# A nanobody against a nuclear transport factor 2 family protein

The target is a nuclear transport factor 2 family protein from Alteromonadales.

Target sequence: MALSLSKRLPIYSFTLLFATALSFPSLANENNKPNSVWDVIEAFKHSIQEKDEALFLSLFLTQNVSWVGVISDKTLSDLEKKDKKFAEQPKVMNSTPQEFIKGIVNSNQENKETFKNVKITSDKEVASVSFDYEFFKDGKLTNHGQEHWQLINTRSGWKINAVNFSFTLAL

Starting nanobody: QVQLQESGGGLVQPGGSLRLSCAASGSVFRIVEMGWYRQAPGKQRELVAAINVLDRTNYADSVKGRFTISRDNAKNTVYLQMNSLKPEDTAVYYCTADDMFTGAQYWGQGTQVTVSS

All structures and binding changes described here are computational predictions, not measurements.

## CDR1 and CDR2 side chains

Step 1 changes I to V at position 31 of the binder (each chain is numbered sequentially), and predicted affinity is essentially unchanged. Neither side chain makes a stable contact with the target, and the starting design is kept.

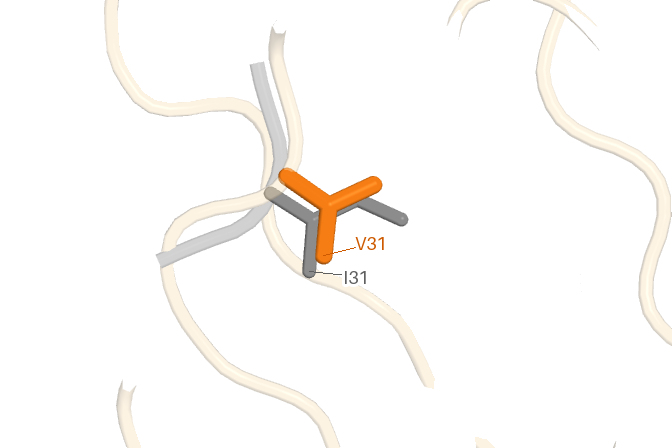
I to V at position 31, with the old side chain gray and the new one orange; target residues, blue in other close-ups, are too distant to appear. The close-ups each come from a single predicted structure, whose polar contacts are dashed; a bond that most other predictions lack is treated as absent in the text.

Step 2, N to K at position 58, is predicted to be tolerated but is not adopted. N58 has no stable partner, and the lysine only grazes target Q109. Binder D98 loses its salt bridge to target K137 at no evident cost.

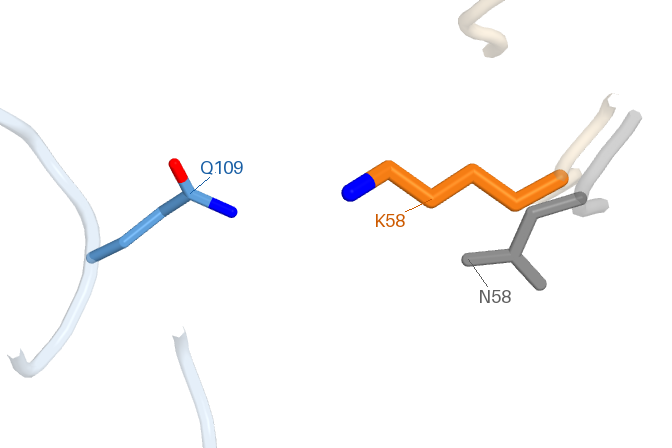
N to K at position 58, beside target Q109.

## CDR3 and the target's sheet and helix

Step 3 changes T to I at position 102 and draws level with the starting design in silico. Both residues rest against target E99 and F100, suggesting that the threonine hydroxyl adds little in this pose.

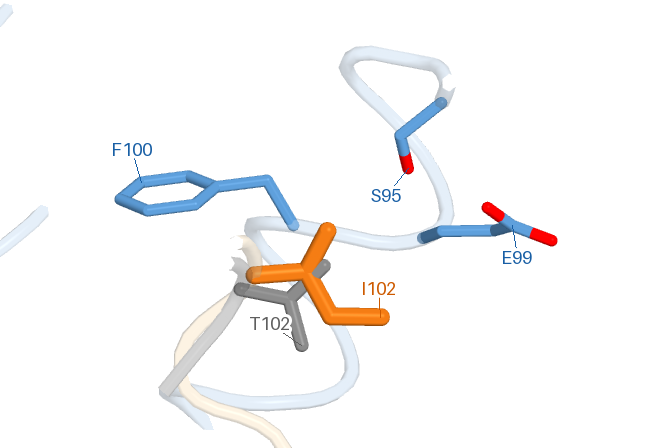
T to I at position 102, with target S95, E99 and F100.

Step 4 pairs R to H at position 56 with G to T at position 103, leaving predicted affinity about the same. Binder position 56 gives up target L171, while T103 reaches target I104, F135 and K137. Loss and gain may cancel, and neither mutation is kept.

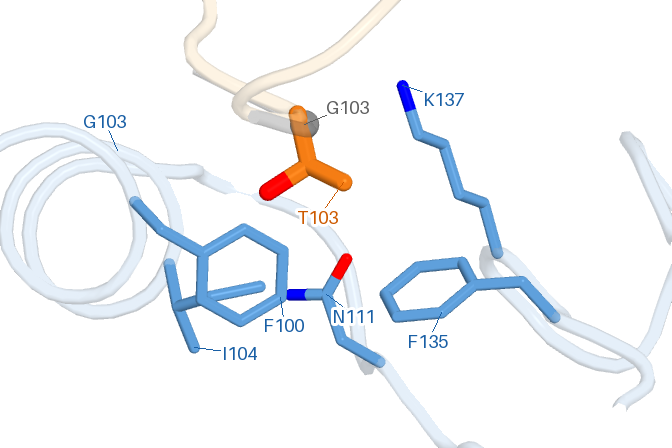
G to T at binder position 103, near target I104, F135 and K137.

Step 5 combines F to Y at position 29 with F to S at position 101, and predicted affinity decreases sharply. Originally, F29 lies against target E88, Q89 and P90, and F101 covers a hydrophobic patch of sheet at target G69, I71, M93, F165 and F167. The variant cannot be placed reliably. A small polar serine plausibly suits that patch poorly, although neither mutation is isolated.

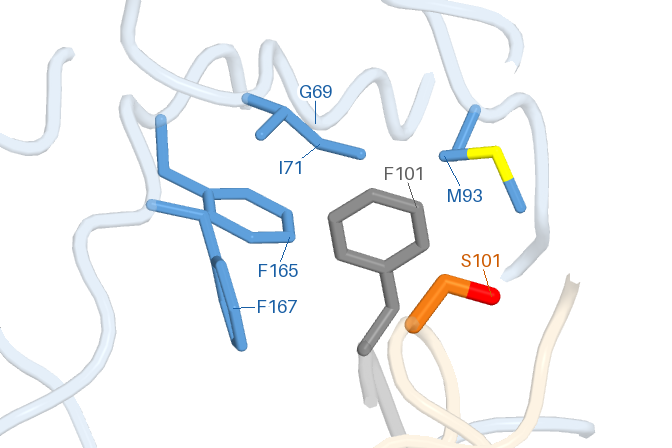
F to S at position 101, with target G69, I71, M93, F165 and F167.

Step 6, M to R at position 34 with F to V at position 101, underperforms in silico. Of the patch, V101 retains only target M93, which binder M100 also picks up. Position 34 makes no stable target contact in either form, but it usually points into the nanobody core, where a charge could disturb the loops.

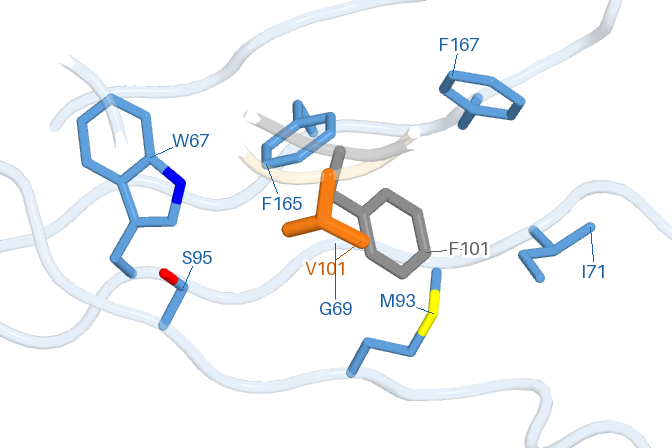
F to V at position 101, near target W67, I71, M93 and F167.

Step 7 changes G to K at position 103 and is neutral in the prediction. Where glycine only skims the surface, lysine lies along target F100, I104 and F135 and hydrogen bonds to target N143. Binder Q105 loses its hydrogen bond to the backbone of target N108, possibly offsetting the gain. The starting design stays.

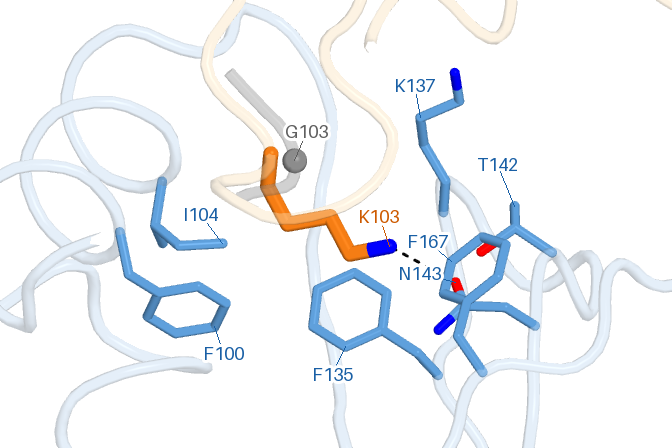
G to K at binder position 103, with target F100, I104, F135 and N143.

In step 8, T to V at position 102 is predicted to be tolerated, without benefit. Valine has nearly the shape of threonine and keeps the same contacts with target E99 and F100.

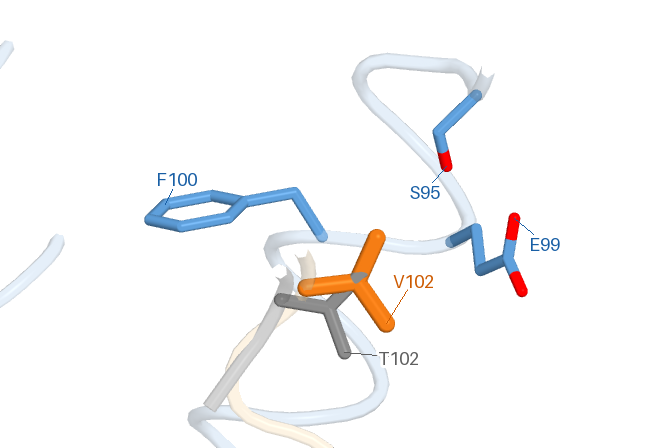
T to V at position 102, with target S95, E99 and F100.

Step 9 makes F to V at position 101 alone and outperforms the starting design in silico, becoming the best design so far. Valine covers the same patch as phenylalanine, but the nanobody shifts, bringing binder I31 onto target I71, L79 and F167. Binder F29 loses its backbone hydrogen bond to target Q89, and binder V32 leaves target L169. The smaller side chain may let CDR1 settle onto the hydrophobic surface. The comparison also implicates R34 in the setback of step 6.

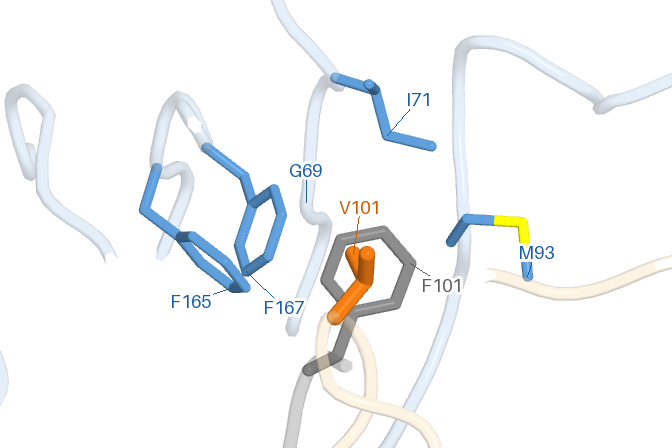
F to V at position 101, with target G69, I71, M93, F165 and F167.

## The hydrophobic patch and its polar rim

Step 10 combines I to V at position 31 with N to K at position 58 and comes out behind in the prediction. V31 lacks the contacts of I31 with target I71, L79, F167 and L169, while K58 only brushes target Q109. The pose shifts, and binder E33 loses a salt bridge to target K137. Each mutation is neutral in the starting design, so shortening I31 may matter only once it is engaged.

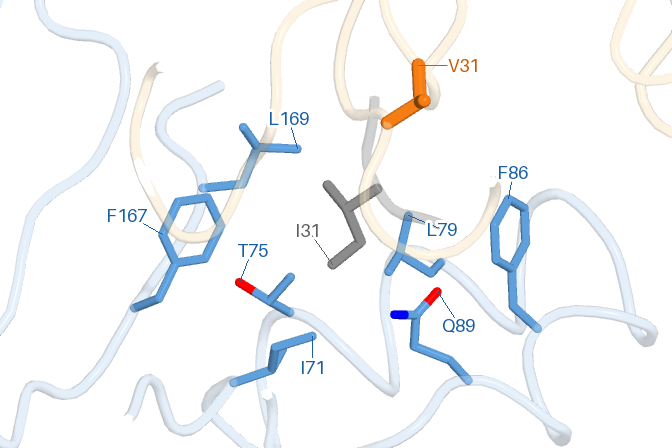
I to V at position 31, with target I71, L79, F167 and L169.

Step 11 combines D to E at position 98 with G to K at position 103 and comes out ahead in the prediction. D98 hardly reaches target K137, whereas the longer glutamate forms a salt bridge with it. K103 lies against target F100 and F135, presumably through its aliphatic stem. Binder R30 and Y37 gain packing, while binder L47 and T102 lose backbone hydrogen bonds. Neither mutation is tested alone in this background, and both are carried into the best design so far.

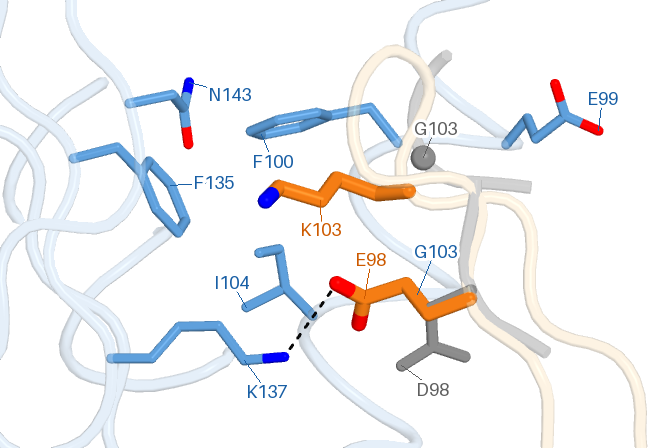
D to E at position 98 and G to K at position 103, with target F100, F135 and K137.

With D to L at position 99 and T to I at position 102, step 12 decreases predicted affinity. L99 loses the aspartate's faint contact with target M93, and I102 rests on target S95 as threonine does. The cost may lie elsewhere, since binder I31 leaves target I71 and L79 and binder R30 leaves target Q89.

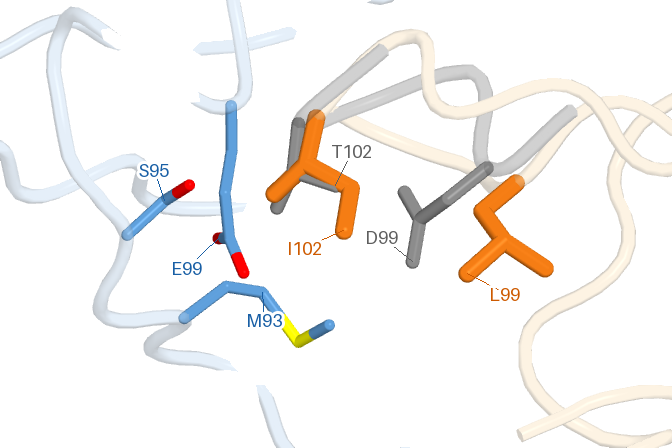
D to L at position 99 and T to I at position 102, with target M93, S95 and E99.

Step 13, F to I at position 29 with T to I at position 102, is predicted to be severely damaging. I29 meets target Q89, where F29 has no stable contact, and position 102 moves from target S95 to E99 and F100. The nanobody shifts, again pulling I31 off target I71 and L79. These contacts do not explain why the loss is so large.

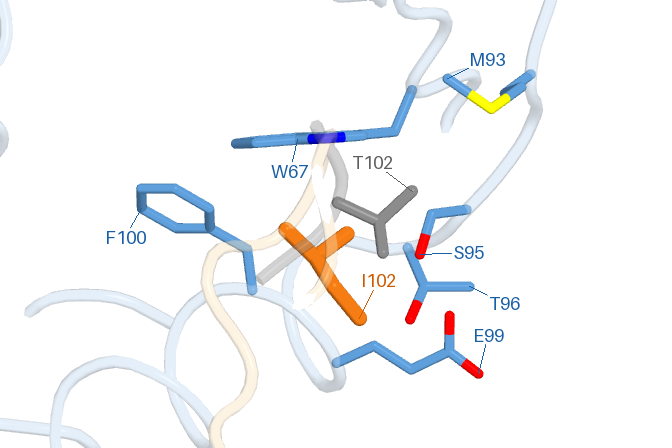
T to I at position 102, with target M93, S95, E99 and F100.

## CDR1 and its neighbouring loops

Step 14 changes V to I at position 32 and underperforms the best design so far in silico. Unlike valine, isoleucine reaches target F167 and L169, but the pose shifts and binder I31 loses target I71 and L79. Positions 31 and 32 may compete for the same surface, so that a new hydrophobic contact displaces a more useful one.

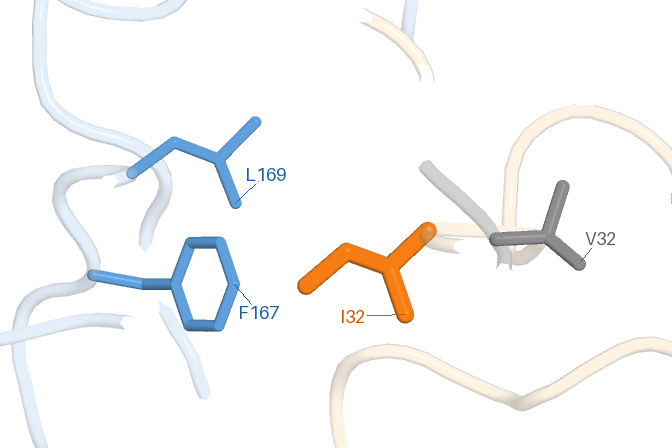
V to I at position 32, with target F167 and L169.

Predicted affinity decreases in step 15, which changes E to Y at position 33. Tyrosine leans on target T142 but, being uncharged, cannot replace the salt bridge to target K137. The nanobody moves and its R30 and I31 lose packing, suggesting that the charge pair helps hold the pose.

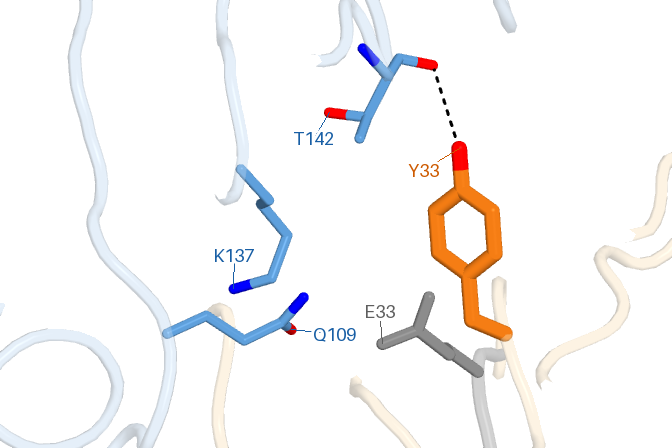
E to Y at position 33, with target Q109, K137 and T142.

Step 16 makes F to I at position 29 alone, which is predicted to be tolerated but is not kept. Neither residue engages the target consistently. The damage in step 13 therefore probably arises from I102, alone or together with I29, even though the starting design accepts I102.

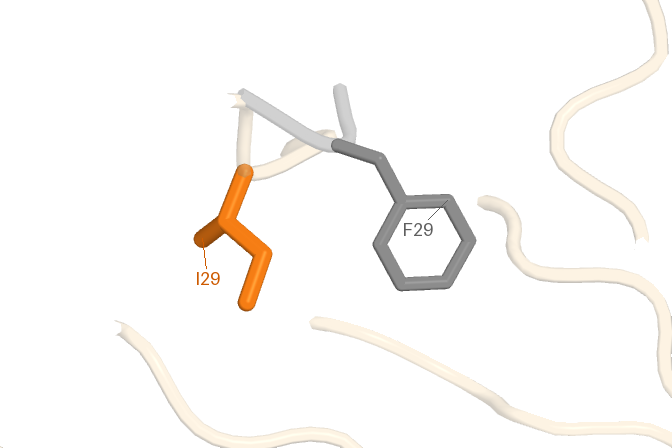
F to I at position 29, with no target residue near enough to draw.

Step 17 pairs I to W at position 31 with R to G at position 56 and comes out behind in the prediction. Tryptophan keeps target I71, L79 and Q89 and adds L76, F86 and M93, but gives up F167 and L169. Glycine loses the arginine's hydrogen bond to the backbone of target A170. Either loss could outweigh the added packing.

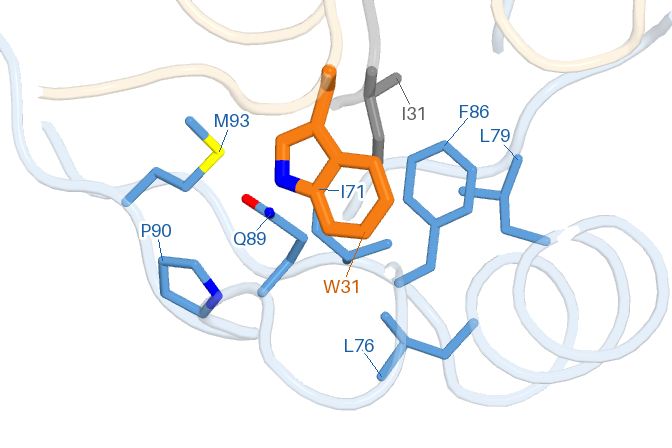
I to W at position 31, with target I71, L76, L79, F86, Q89 and M93.

Step 18, V to F at position 101 with K to P at position 103, is predicted to be damaging. F101 keeps target I71 and M93 and adds G69, but loses F165 and F167. P103 retains target F100 and F135 and adds G103 and I104. The pose shifts and binder I31 leaves target I71 and L79, consistent with undoing step 9, although proline may also constrain the loop.

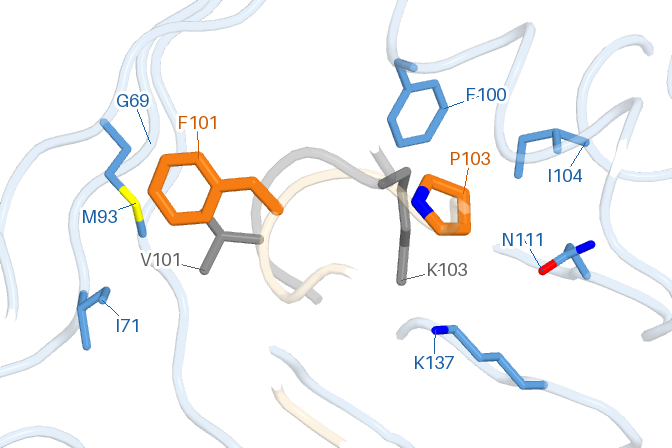
V to F at position 101 and K to P at position 103, with target G69, I71, M93, F100 and I104.

## The interface as a whole

The best design overall comes from step 11 and carries D to E at position 98, F to V at position 101 and G to K at position 103. It outperforms the starting design in silico, and its interface is modelled with moderate confidence.

Final nanobody: QVQLQESGGGLVQPGGSLRLSCAASGSVFRIVEMGWYRQAPGKQRELVAAINVLDRTNYADSVKGRFTISRDNAKNTVYLQMNSLKPEDTAVYYCTAEDMVTKAQYWGQGTQVTVSS

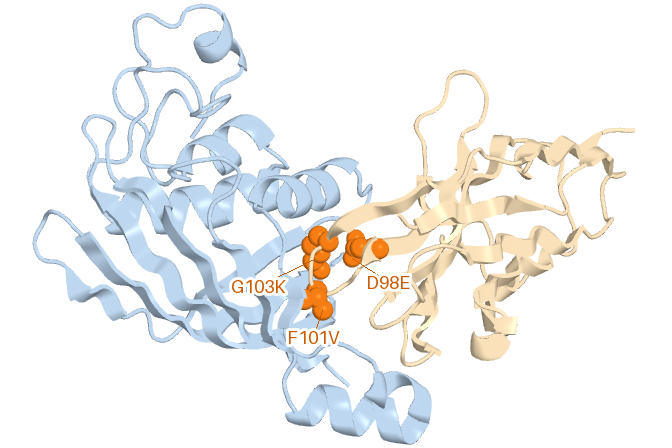
The final complex, with the target pale blue, the binder pale orange and the mutated side chains as orange spheres.

The predictions favor medium-sized, branched hydrophobic residues on the target's sheet: binder V101 on target I71, M93, F165 and F167, and binder I31 on target I71, L79, F167 and L169. Binder M100 adds to this packing, and binder V53 and L54 extend it around target L79. At the rim, the favored design presents acidic E33 and E98 to target K137 and the long K103 side chain to target F100 and F135, with E98 and K103 supported only as a pair. Binder R30, D55 and R56 add polar links to target E88, K82 and A170, respectively.

The predictions disfavor enlarging binder V32 or replacing E33 with tyrosine. Combined mutations also argue, less directly, against serine at 101, arginine at 34, isoleucine at 102 in the final pose, and either shrinking or enlarging I31. Above all, they favor keeping binder I31 seated on target I71 and L79, since variants that lose this packing fall behind even when they gain contacts elsewhere.